Antibody variants against an Erysipelotrichaceae RNA-binding protein

Target, the RNA-binding protein: MLRKNAQALRPIVQVGKDGIGENMIRSLNNALEARELVKCTLLKTSPVGSREAAIECAGRTHSEIIQIIGHTFVLYRRSDKNIMGLKK

Starting antibody Fv, with heavy (HC) and light (LC) chains each numbered sequentially: VH: QVQLVQSGSEVKKPGASVKVSCKASGYTFKYHAISWVRQAPGQGLEWMGWILPIVGVAKYGNNLQGRVTVTTDTSTATAYMEVRSLTSDDTAVYYCARGKGLAPSGYFAVWGQGTLVTVSS VL: DVVMTQSPLSLPVTLGQPASISCRSSQSLVDIFGRTYLNWFQQRPGQSPRRLIYKVSNRASGVPDRFSGSGSGTTFTLKISRVEAEDVGIYYCMQDTYLPPTFGQGTKVEIK

Predicted complex (target, then binder):
Amino acid sequence: MLRKNAQALRPIVQVGKDGIGENMIRSLNNALEARELVKCTLLKTSPVGSREAAIECAGRTHSEIIQIIGHTFVLYRRSDKNIMGLKK
Amino acid sequence: QVQLVQSGSEVKKPGASVKVSCKASGYTFKYHAISWVRQAPGQGLEWMGWILPIVGVAKYGNNLQGRVTVTTDTSTATAYMEVRSLTSDDTAVYYCARGKGLAPSGYFAVWGQGTLVTVSS
Amino acid sequence: DVVMTQSPLSLPVTLGQPASISCRSSQSLVDIFGRTYLNWFQQRPGQSPRRLIYKVSNRASGVPDRFSGSGSGTTFTLKISRVEAEDVGIYYCMQDTYLPPTFGQGTKVEIK
Repeated sequence: MLRKNAQALRPIVQVGKDGIGENMIRSLNNALEARELVKCTLLKTSPVGSREAAIECAGRTHSEIIQIIGHTFVLYRRSDKNIMGLKK
Repeated sequence: QVQLVQSGSEVKKPGASVKVSCKASGYTFKYHAISWVRQAPGQGLEWMGWILPIVGVAKYGNNLQGRVTVTTDTSTATAYMEVRSLTSDDTAVYYCARGKGLAPSGYFAVWGQGTLVTVSS
Repeated sequence: DVVMTQSPLSLPVTLGQPASISCRSSQSLVDIFGRTYLNWFQQRPGQSPRRLIYKVSNRASGVPDRFSGSGSGTTFTLKISRVEAEDVGIYYCMQDTYLPPTFGQGTKVEIK
């Protein structure tokens, strides 16, 4: 279910030339809390690839890696609102 | 019941490689990370790496990168860990452990029974 | 990598008495969101590790309430309120706030 929903997502978090910094992680955390399922994209200036970025971002936000495709990756973290309606 | 059953002990010579298997049961294998942790004789625990089966991404510990490969076979619900170019320093019990969903974390709620790999000349 | 240091490394205990194990990290385990992922594992002789405590103070399923965890920042404690014979083994703290997860050296608990 999450992987199908991920296909329709637009990227709302970007990894740019500064890579995985605190500001980027704070923006990602806020997006995860608001939306639970978040697509991220790497800009061409990114110093890291999508595999490495997905691992670091998921580790820093304690979220799940749903998908890595090309220069995008999708993360999931349940919020108190349980917007996606997933149980346990 | 969630179980992780590992392959049997192995004796190897320096320079050889070893591949340890970890067969999972009691859950949907592809939706949970598998980590590998080793323990040298009389020593503490050392995290070696993990793999997310459905995504196909793995991460390794800094001191072992380049010699370790982790893989999975979803059709048999089995994770594999291979260490190449073995030295006596690689003598250890190797454990697999199940993570929490697809998160790159040290959740480690379920452990395999361990596989002793002995490297001796 | 975050270095975890346990003390003592060897802890002889008397049955029925309390025991306390300390764990110190090389940096704060509080992330930028205020979360702390400090865990404790028990390894009985000849067995695989077993999770006792997660997120500093939460007991894992099936863990007796004589085990408790506490601490913050860089200093953490595992307490056994009344030691039983089955508590013999090696205890490890492990931080999971930052990748990679890292373990302390272990504390061997044995009955004197």

All structures and outcomes here come from computed predictions of the interface, not from measurements.

1. Problem: LC Ile32 rests against target Glu22, Ile25 and Arg26, and LC Tyr37 against target His62. What does LC p.Ile32Val/p.Tyr37Glu do? Solution: The variant is computed to be unfavorable against the starting design, which remains the incumbent. Both new residues only graze the target, and the backbone hydrogen bond from LC Asp96 to target His62 disappears. The smaller side chains probably cover too little surface.

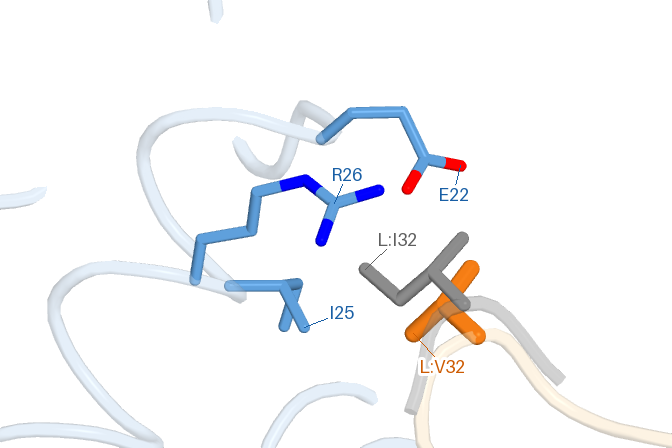
LC p.Ile32Val near target Glu22, Ile25 and Arg26, with the old side chain gray, the new one orange and target residues blue. Only one of the repeated predictions is pictured each time, with dashes for its possible hydrogen bonds; the text counts only contacts that most of the models share.

2. Problem: In CDR-H3, HC Leu102 lies along target strand residues Glu64, Ile65 and Ile66, hydrogen-bonding through its backbone, while HC Pro104 touches target Ala58. How does HC p.Leu102Gly/p.Pro104Gly fare? Solution: It is computed to be unfavorable and is dropped. No reliable pose emerges. Glycines remove side-chain packing and may leave the loop too flexible to pair with the strand.

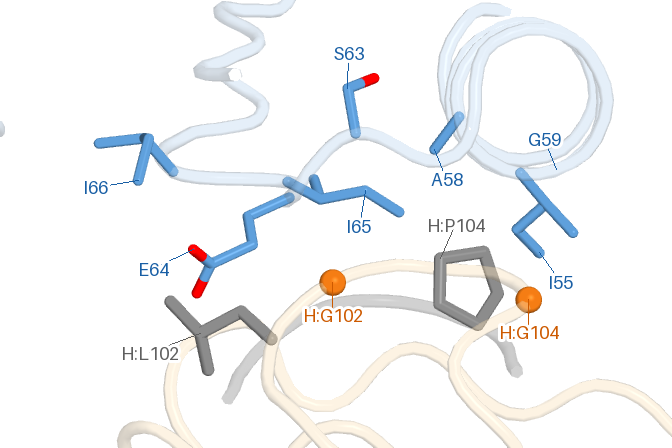
HC p.Leu102Gly/p.Pro104Gly laid onto the earlier pose, near target Ile55, Ala58, Gly59 and Ser63 to Ile66.

3. Problem: HC Ser105 has no steady contact, and LC Tyr37 leans on target His62. What follows from HC p.Ser105Asn/LC p.Tyr37Phe? Solution: Computed to be favorable, this variant becomes the incumbent. HC Asn105 hydrogen-bonds to target His62 and the Gly59 backbone, while LC Phe37 keeps the ring contact. The amide's longer reach plausibly helps, although neither mutation is tested alone.

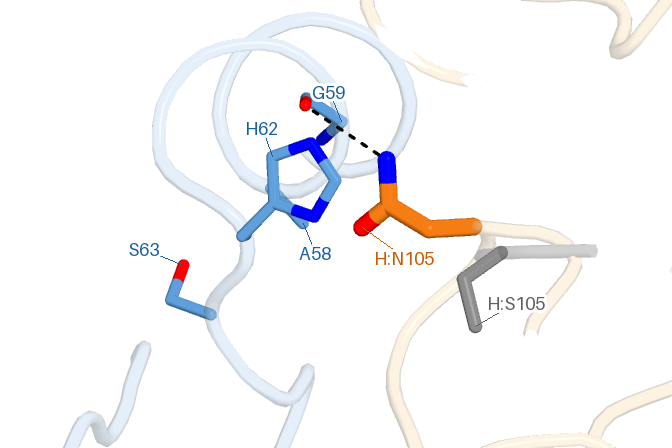
HC p.Ser105Asn near target Ala58, Gly59, His62 and Ser63.

4. Problem: HC Leu102 now packs against target Glu64 and Ile65, and LC Phe33 covers target helix residues Ile25, Arg26 and Asn29. What about HC p.Leu102Tyr/LC p.Phe33Arg? Solution: The change is computed to be roughly neutral, so the incumbent stays. HC Tyr102 keeps the backbone bonds and adds target Ile66, while LC Arg33 leaves the helix for the like-charged target Arg77. A gain and a loss may cancel.

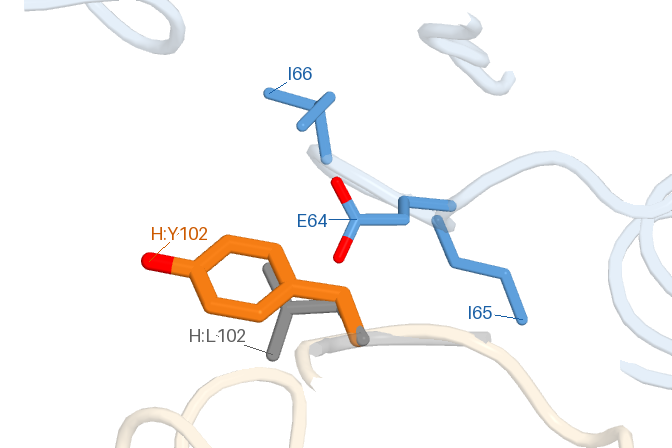
HC p.Leu102Tyr near target Glu64, Ile65 and Ile66.

5. Problem: HC Gly56 brushes target Arg51, and HC Gly101 brushes target Glu64. What is the effect of HC p.Gly56Thr/p.Gly101Ala? Solution: The pair is computed to be strongly unfavorable and is discarded. The model finds no dependable placement. Either loop may need a backbone shape that comes easily only to glycine.

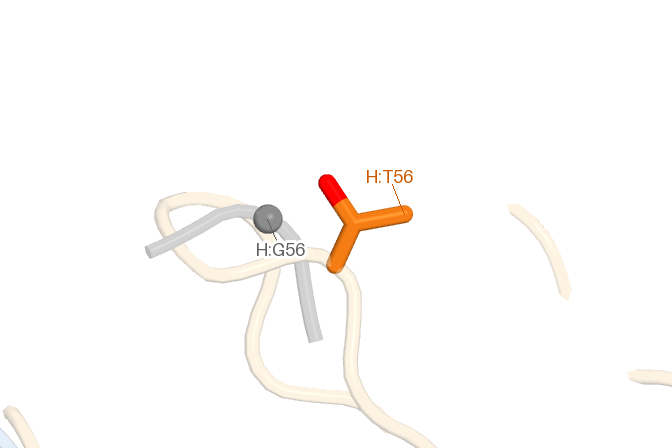
HC p.Gly56Thr, with no target residue close enough to draw.

6. Problem: With HC Leu102 still on target Glu64 and Ile65, and LC Phe33 on target Ile25, Arg26 and Asn29, how does HC p.Leu102Arg/LC p.Phe33Asn compare? Solution: This variant is computed to be favorable and takes over as incumbent. HC Arg102 preserves the backbone bonds and extends to target Ile66, and LC Asn33 trades ring packing for a hydrogen bond to target Asn29. A long, positive side chain may suit the strand around acidic Glu64, though no salt bridge appears and the two mutations cannot be separated.

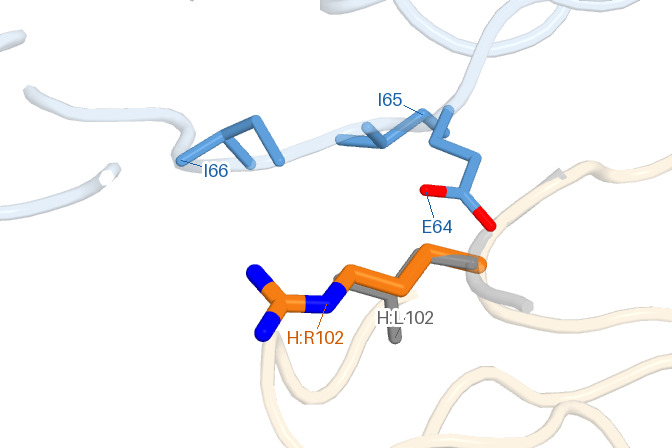
HC p.Leu102Arg near target Glu64, Ile65 and Ile66.

7. Problem: HC Ala58 skims target Arg51 and Ile55, while LC Ile32 sits on target Ile25, Arg26 and Asn29. What comes of HC p.Ala58Thr/LC p.Ile32Leu? Solution: The computed effect is about neutral, and neither mutation is kept. HC Thr58 stays marginal, and LC Leu32 meets the same residues as isoleucine, suggesting that either hydrophobic shape fits this helix.

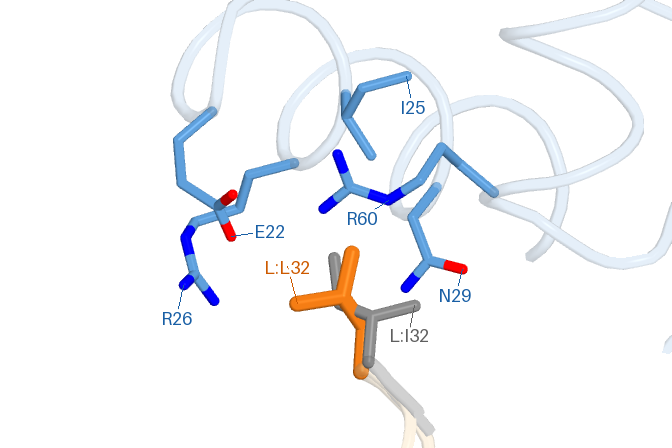
LC p.Ile32Leu near target Glu22, Ile25, Arg26, Asn29 and Arg60.

8. Problem: LC Phe37 contacts target His62, and LC Leu99 in CDR-L3 contacts target Ile55 and Gly59. How does LC p.Phe37Tyr/p.Leu99Glu perform? Solution: It is computed to be highly unfavorable, leaving the incumbent in place. No pose is predicted with confidence. Earlier designs dock with LC Tyr37, so the likelier cause is the glutamate, which would press a charge against a nonpolar patch.

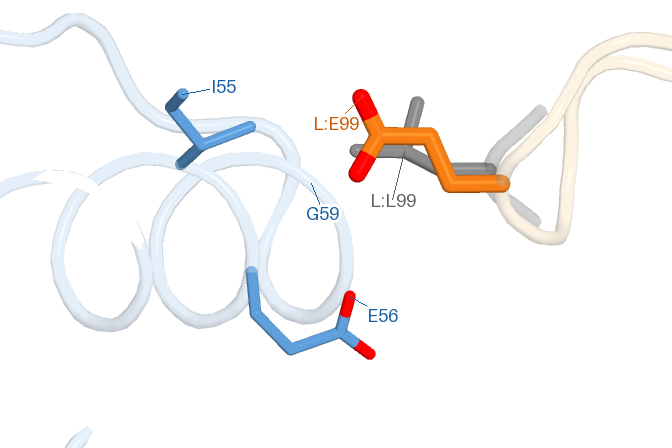
LC p.Leu99Glu laid onto the earlier pose, near target Ile55, Glu56 and Gly59.

9. Problem: HC Arg102 spans target Glu64 to Ile66, and LC Asp96 makes a backbone hydrogen bond to target His62. What happens with HC p.Arg102Leu/LC p.Asp96His? Solution: The incumbent holds, as this pair is computed to be unfavorable. Both positions retain their backbone bonds, but HC Leu102 misses target Ile66 and HC Pro104 loses target Ile55. Thinner packing may contribute, as may the altered charges.

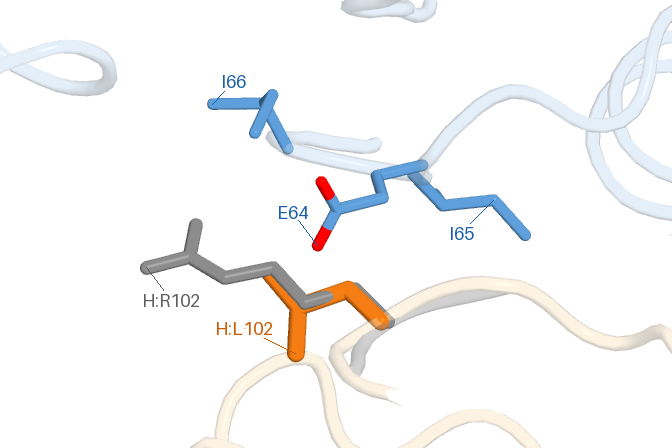
HC p.Arg102Leu near target Glu64, Ile65 and Ile66.

10. Problem: HC Arg102 runs beside target Glu64, Ile65 and Ile66, whereas LC Asp31 hardly reaches target His62. What does HC p.Arg102Asp/LC p.Asp31Ser bring? Solution: The variant is computed to be very unfavorable and is set aside. Its placement is uncertain. Repulsion between the new aspartate and target Glu64 is plausible, though the LC mutation may also matter.

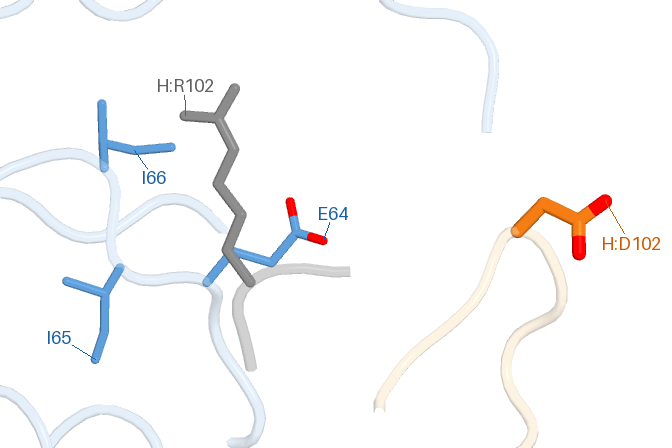
HC p.Arg102Asp laid onto the earlier pose, near target Glu64, Ile65 and Ile66.

11. Problem: HC Val55 in CDR-H2 touches target Ile68, and HC Arg102 covers target Glu64 to Ile66. How does HC p.Val55Trp/p.Arg102Ile turn out? Solution: Computed to be strongly unfavorable, it is not adopted. HC Trp55 spreads over target Ile65 to Ile68 and gains hydrogen bonds, but HC Ile102 keeps only its backbone bonds. HC Val57 loses target Ile68, and HC Lys59 and LC Leu99 lose target Ile55. The bulky ring may gain its contacts at its neighbors' expense.

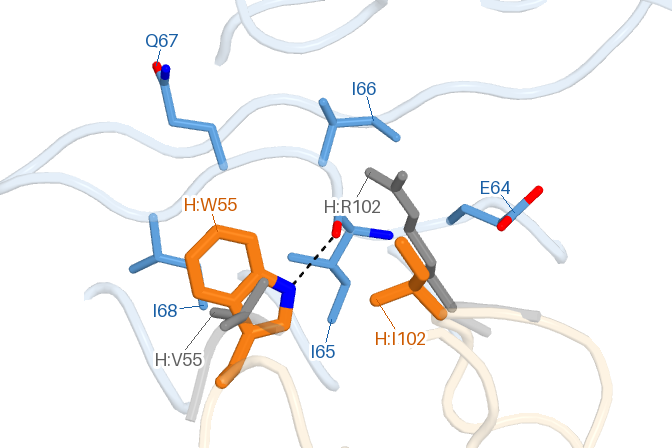
HC p.Val55Trp/p.Arg102Ile near target Glu64 to Ile68.

12. Problem: HC Arg102 packs along target Glu64 to Ile66, and LC Ile32 against target Ile25, Arg26 and Asn29. What results from HC p.Arg102His/LC p.Ile32Asn? Solution: The combination is computed to be unfavorable and goes no further. HC His102 packs only against target Glu64. LC Asn32 hydrogen-bonds to target Glu22 and Asn29, but LC Asn33 loses its own bond to Asn29. The new polar contacts apparently do not repay the lost packing.

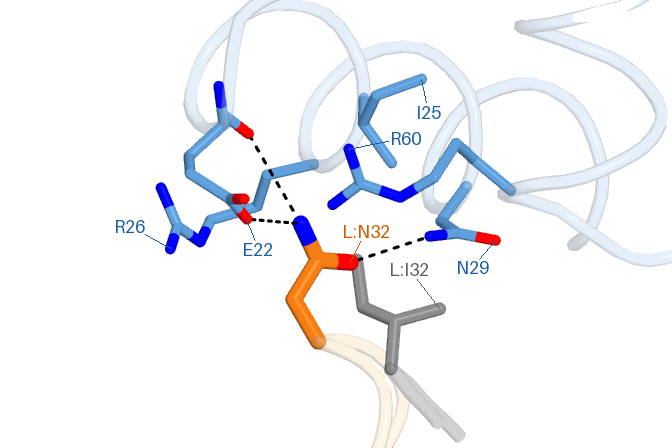
LC p.Ile32Asn near target Glu22, Ile25, Arg26, Asn29 and Arg60.

13. Problem: HC Ile54 grazes target Arg3, and HC Pro104 nestles against target Ile55, Ala58 and Gly59. Where does HC p.Ile54His/p.Pro104Ile lead? Solution: It too is computed to be unfavorable, and the incumbent stands. HC His54 bonds to the target Ile65 backbone and HC Ile104 keeps proline's partners, yet the backbone bonds from HC Arg102 to target Glu64 and from LC Asp96 to target His62 vanish. Proline may help hold the loop in register.

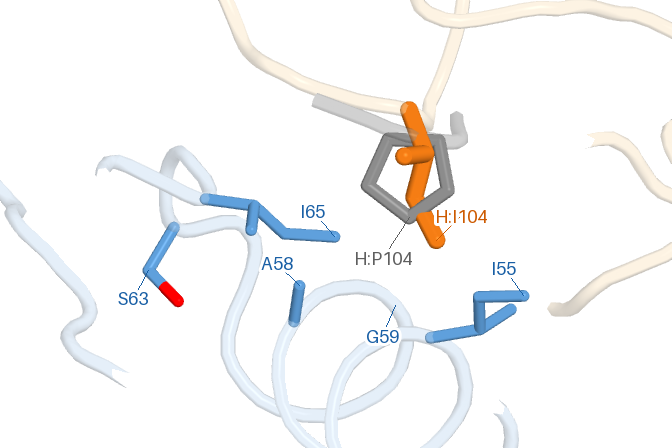
HC p.Pro104Ile near target Ile55, Ala58, Gly59, Ser63 and Ile65.

14. Problem: Next to HC Arg102, which contacts target Glu64 to Ile66, HC Ala103 lightly touches target Ser63 and Glu64. What does HC p.Arg102Leu/p.Ala103Ser change? Solution: The result is computed to be unfavorable, so both are dropped. The new residues keep the old contacts, which therefore explain little. Elsewhere, HC Val57 loses target Ile68 and HC Pro104 loses target Ile55. A second setback with leucine hints that arginine is preferred.

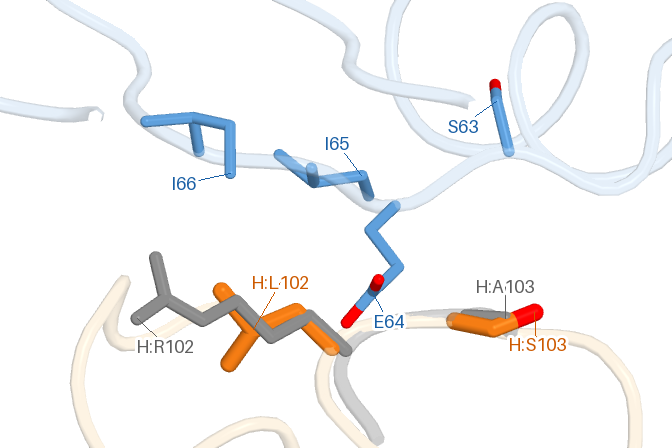
HC p.Arg102Leu/p.Ala103Ser near target Ser63 to Ile66.

15. Problem: HC Val57 packs against target Arg51, Ile55 and Ile68, while HC Gly101 just meets target Glu64. How does HC p.Val57Arg/p.Gly101Pro fare? Solution: This variant is computed to be unfavorable and is not kept. HC Arg57 loses target Ile68 and sits near the like-charged target Arg51, while HC Pro101 remains peripheral. Backbone bonds from HC Gly56 to target Arg51 and from HC Arg102 to target Glu64 disappear, perhaps through repulsion and a reshaped loop.

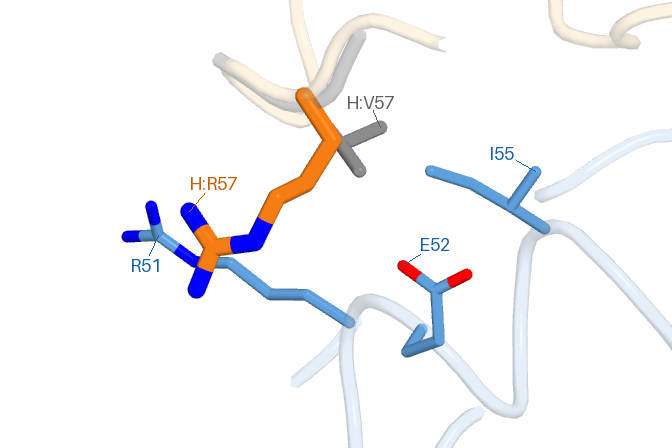
HC p.Val57Arg near target Arg51, Glu52 and Ile55, with the old binder laid onto the new pose.

The best design is variant 6, carrying HC p.Leu102Arg/p.Ser105Asn and LC p.Phe33Asn/p.Tyr37Phe. It is computed to be far more favorable than the start, with moderate confidence in its interface.

Final sequence: VH: QVQLVQSGSEVKKPGASVKVSCKASGYTFKYHAISWVRQAPGQGLEWMGWILPIVGVAKYGNNLQGRVTVTTDTSTATAYMEVRSLTSDDTAVYYCARGKGRAPNGYFAVWGQGTLVTVSS VL: DVVMTQSPLSLPVTLGQPASISCRSSQSLVDINGRTFLNWFQQRPGQSPRRLIYKVSNRASGVPDRFSGSGSGTTFTLKISRVEAEDVGIYYCMQDTYLPPTFGQGTKVEIK

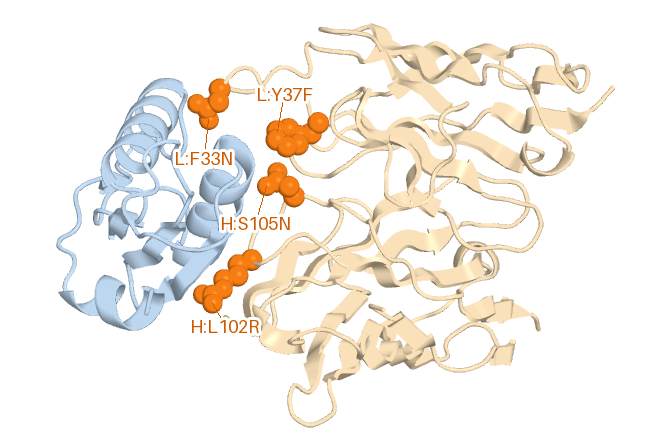
The final complex, with the target pale blue, the binder pale orange and side chains that differ from the start as orange spheres.

The predictions favor a CDR-H3 that bonds through its backbone to target Glu64 and Ile65, with long Arg at HC 102, Pro at HC 104 and Asn at HC 105 reaching target Gly59 and His62. They favor nonpolar packing around target Ile55 and Ile68 from HC Trp50, HC Val55, HC Val57 and LC Leu99. On the light chain, they favor Phe at LC 37 against target His62, Ile or Leu at LC 32 on the helix, and Asn at LC 33 facing target Asn29.

Because mutations come in pairs, individual preferences remain inferences. The predictions argue against acidic residues at HC 102, LC 37 or LC 99, a positive charge at HC 57, great bulk at HC 55, and replacing the glycines at HC 56 and HC 101.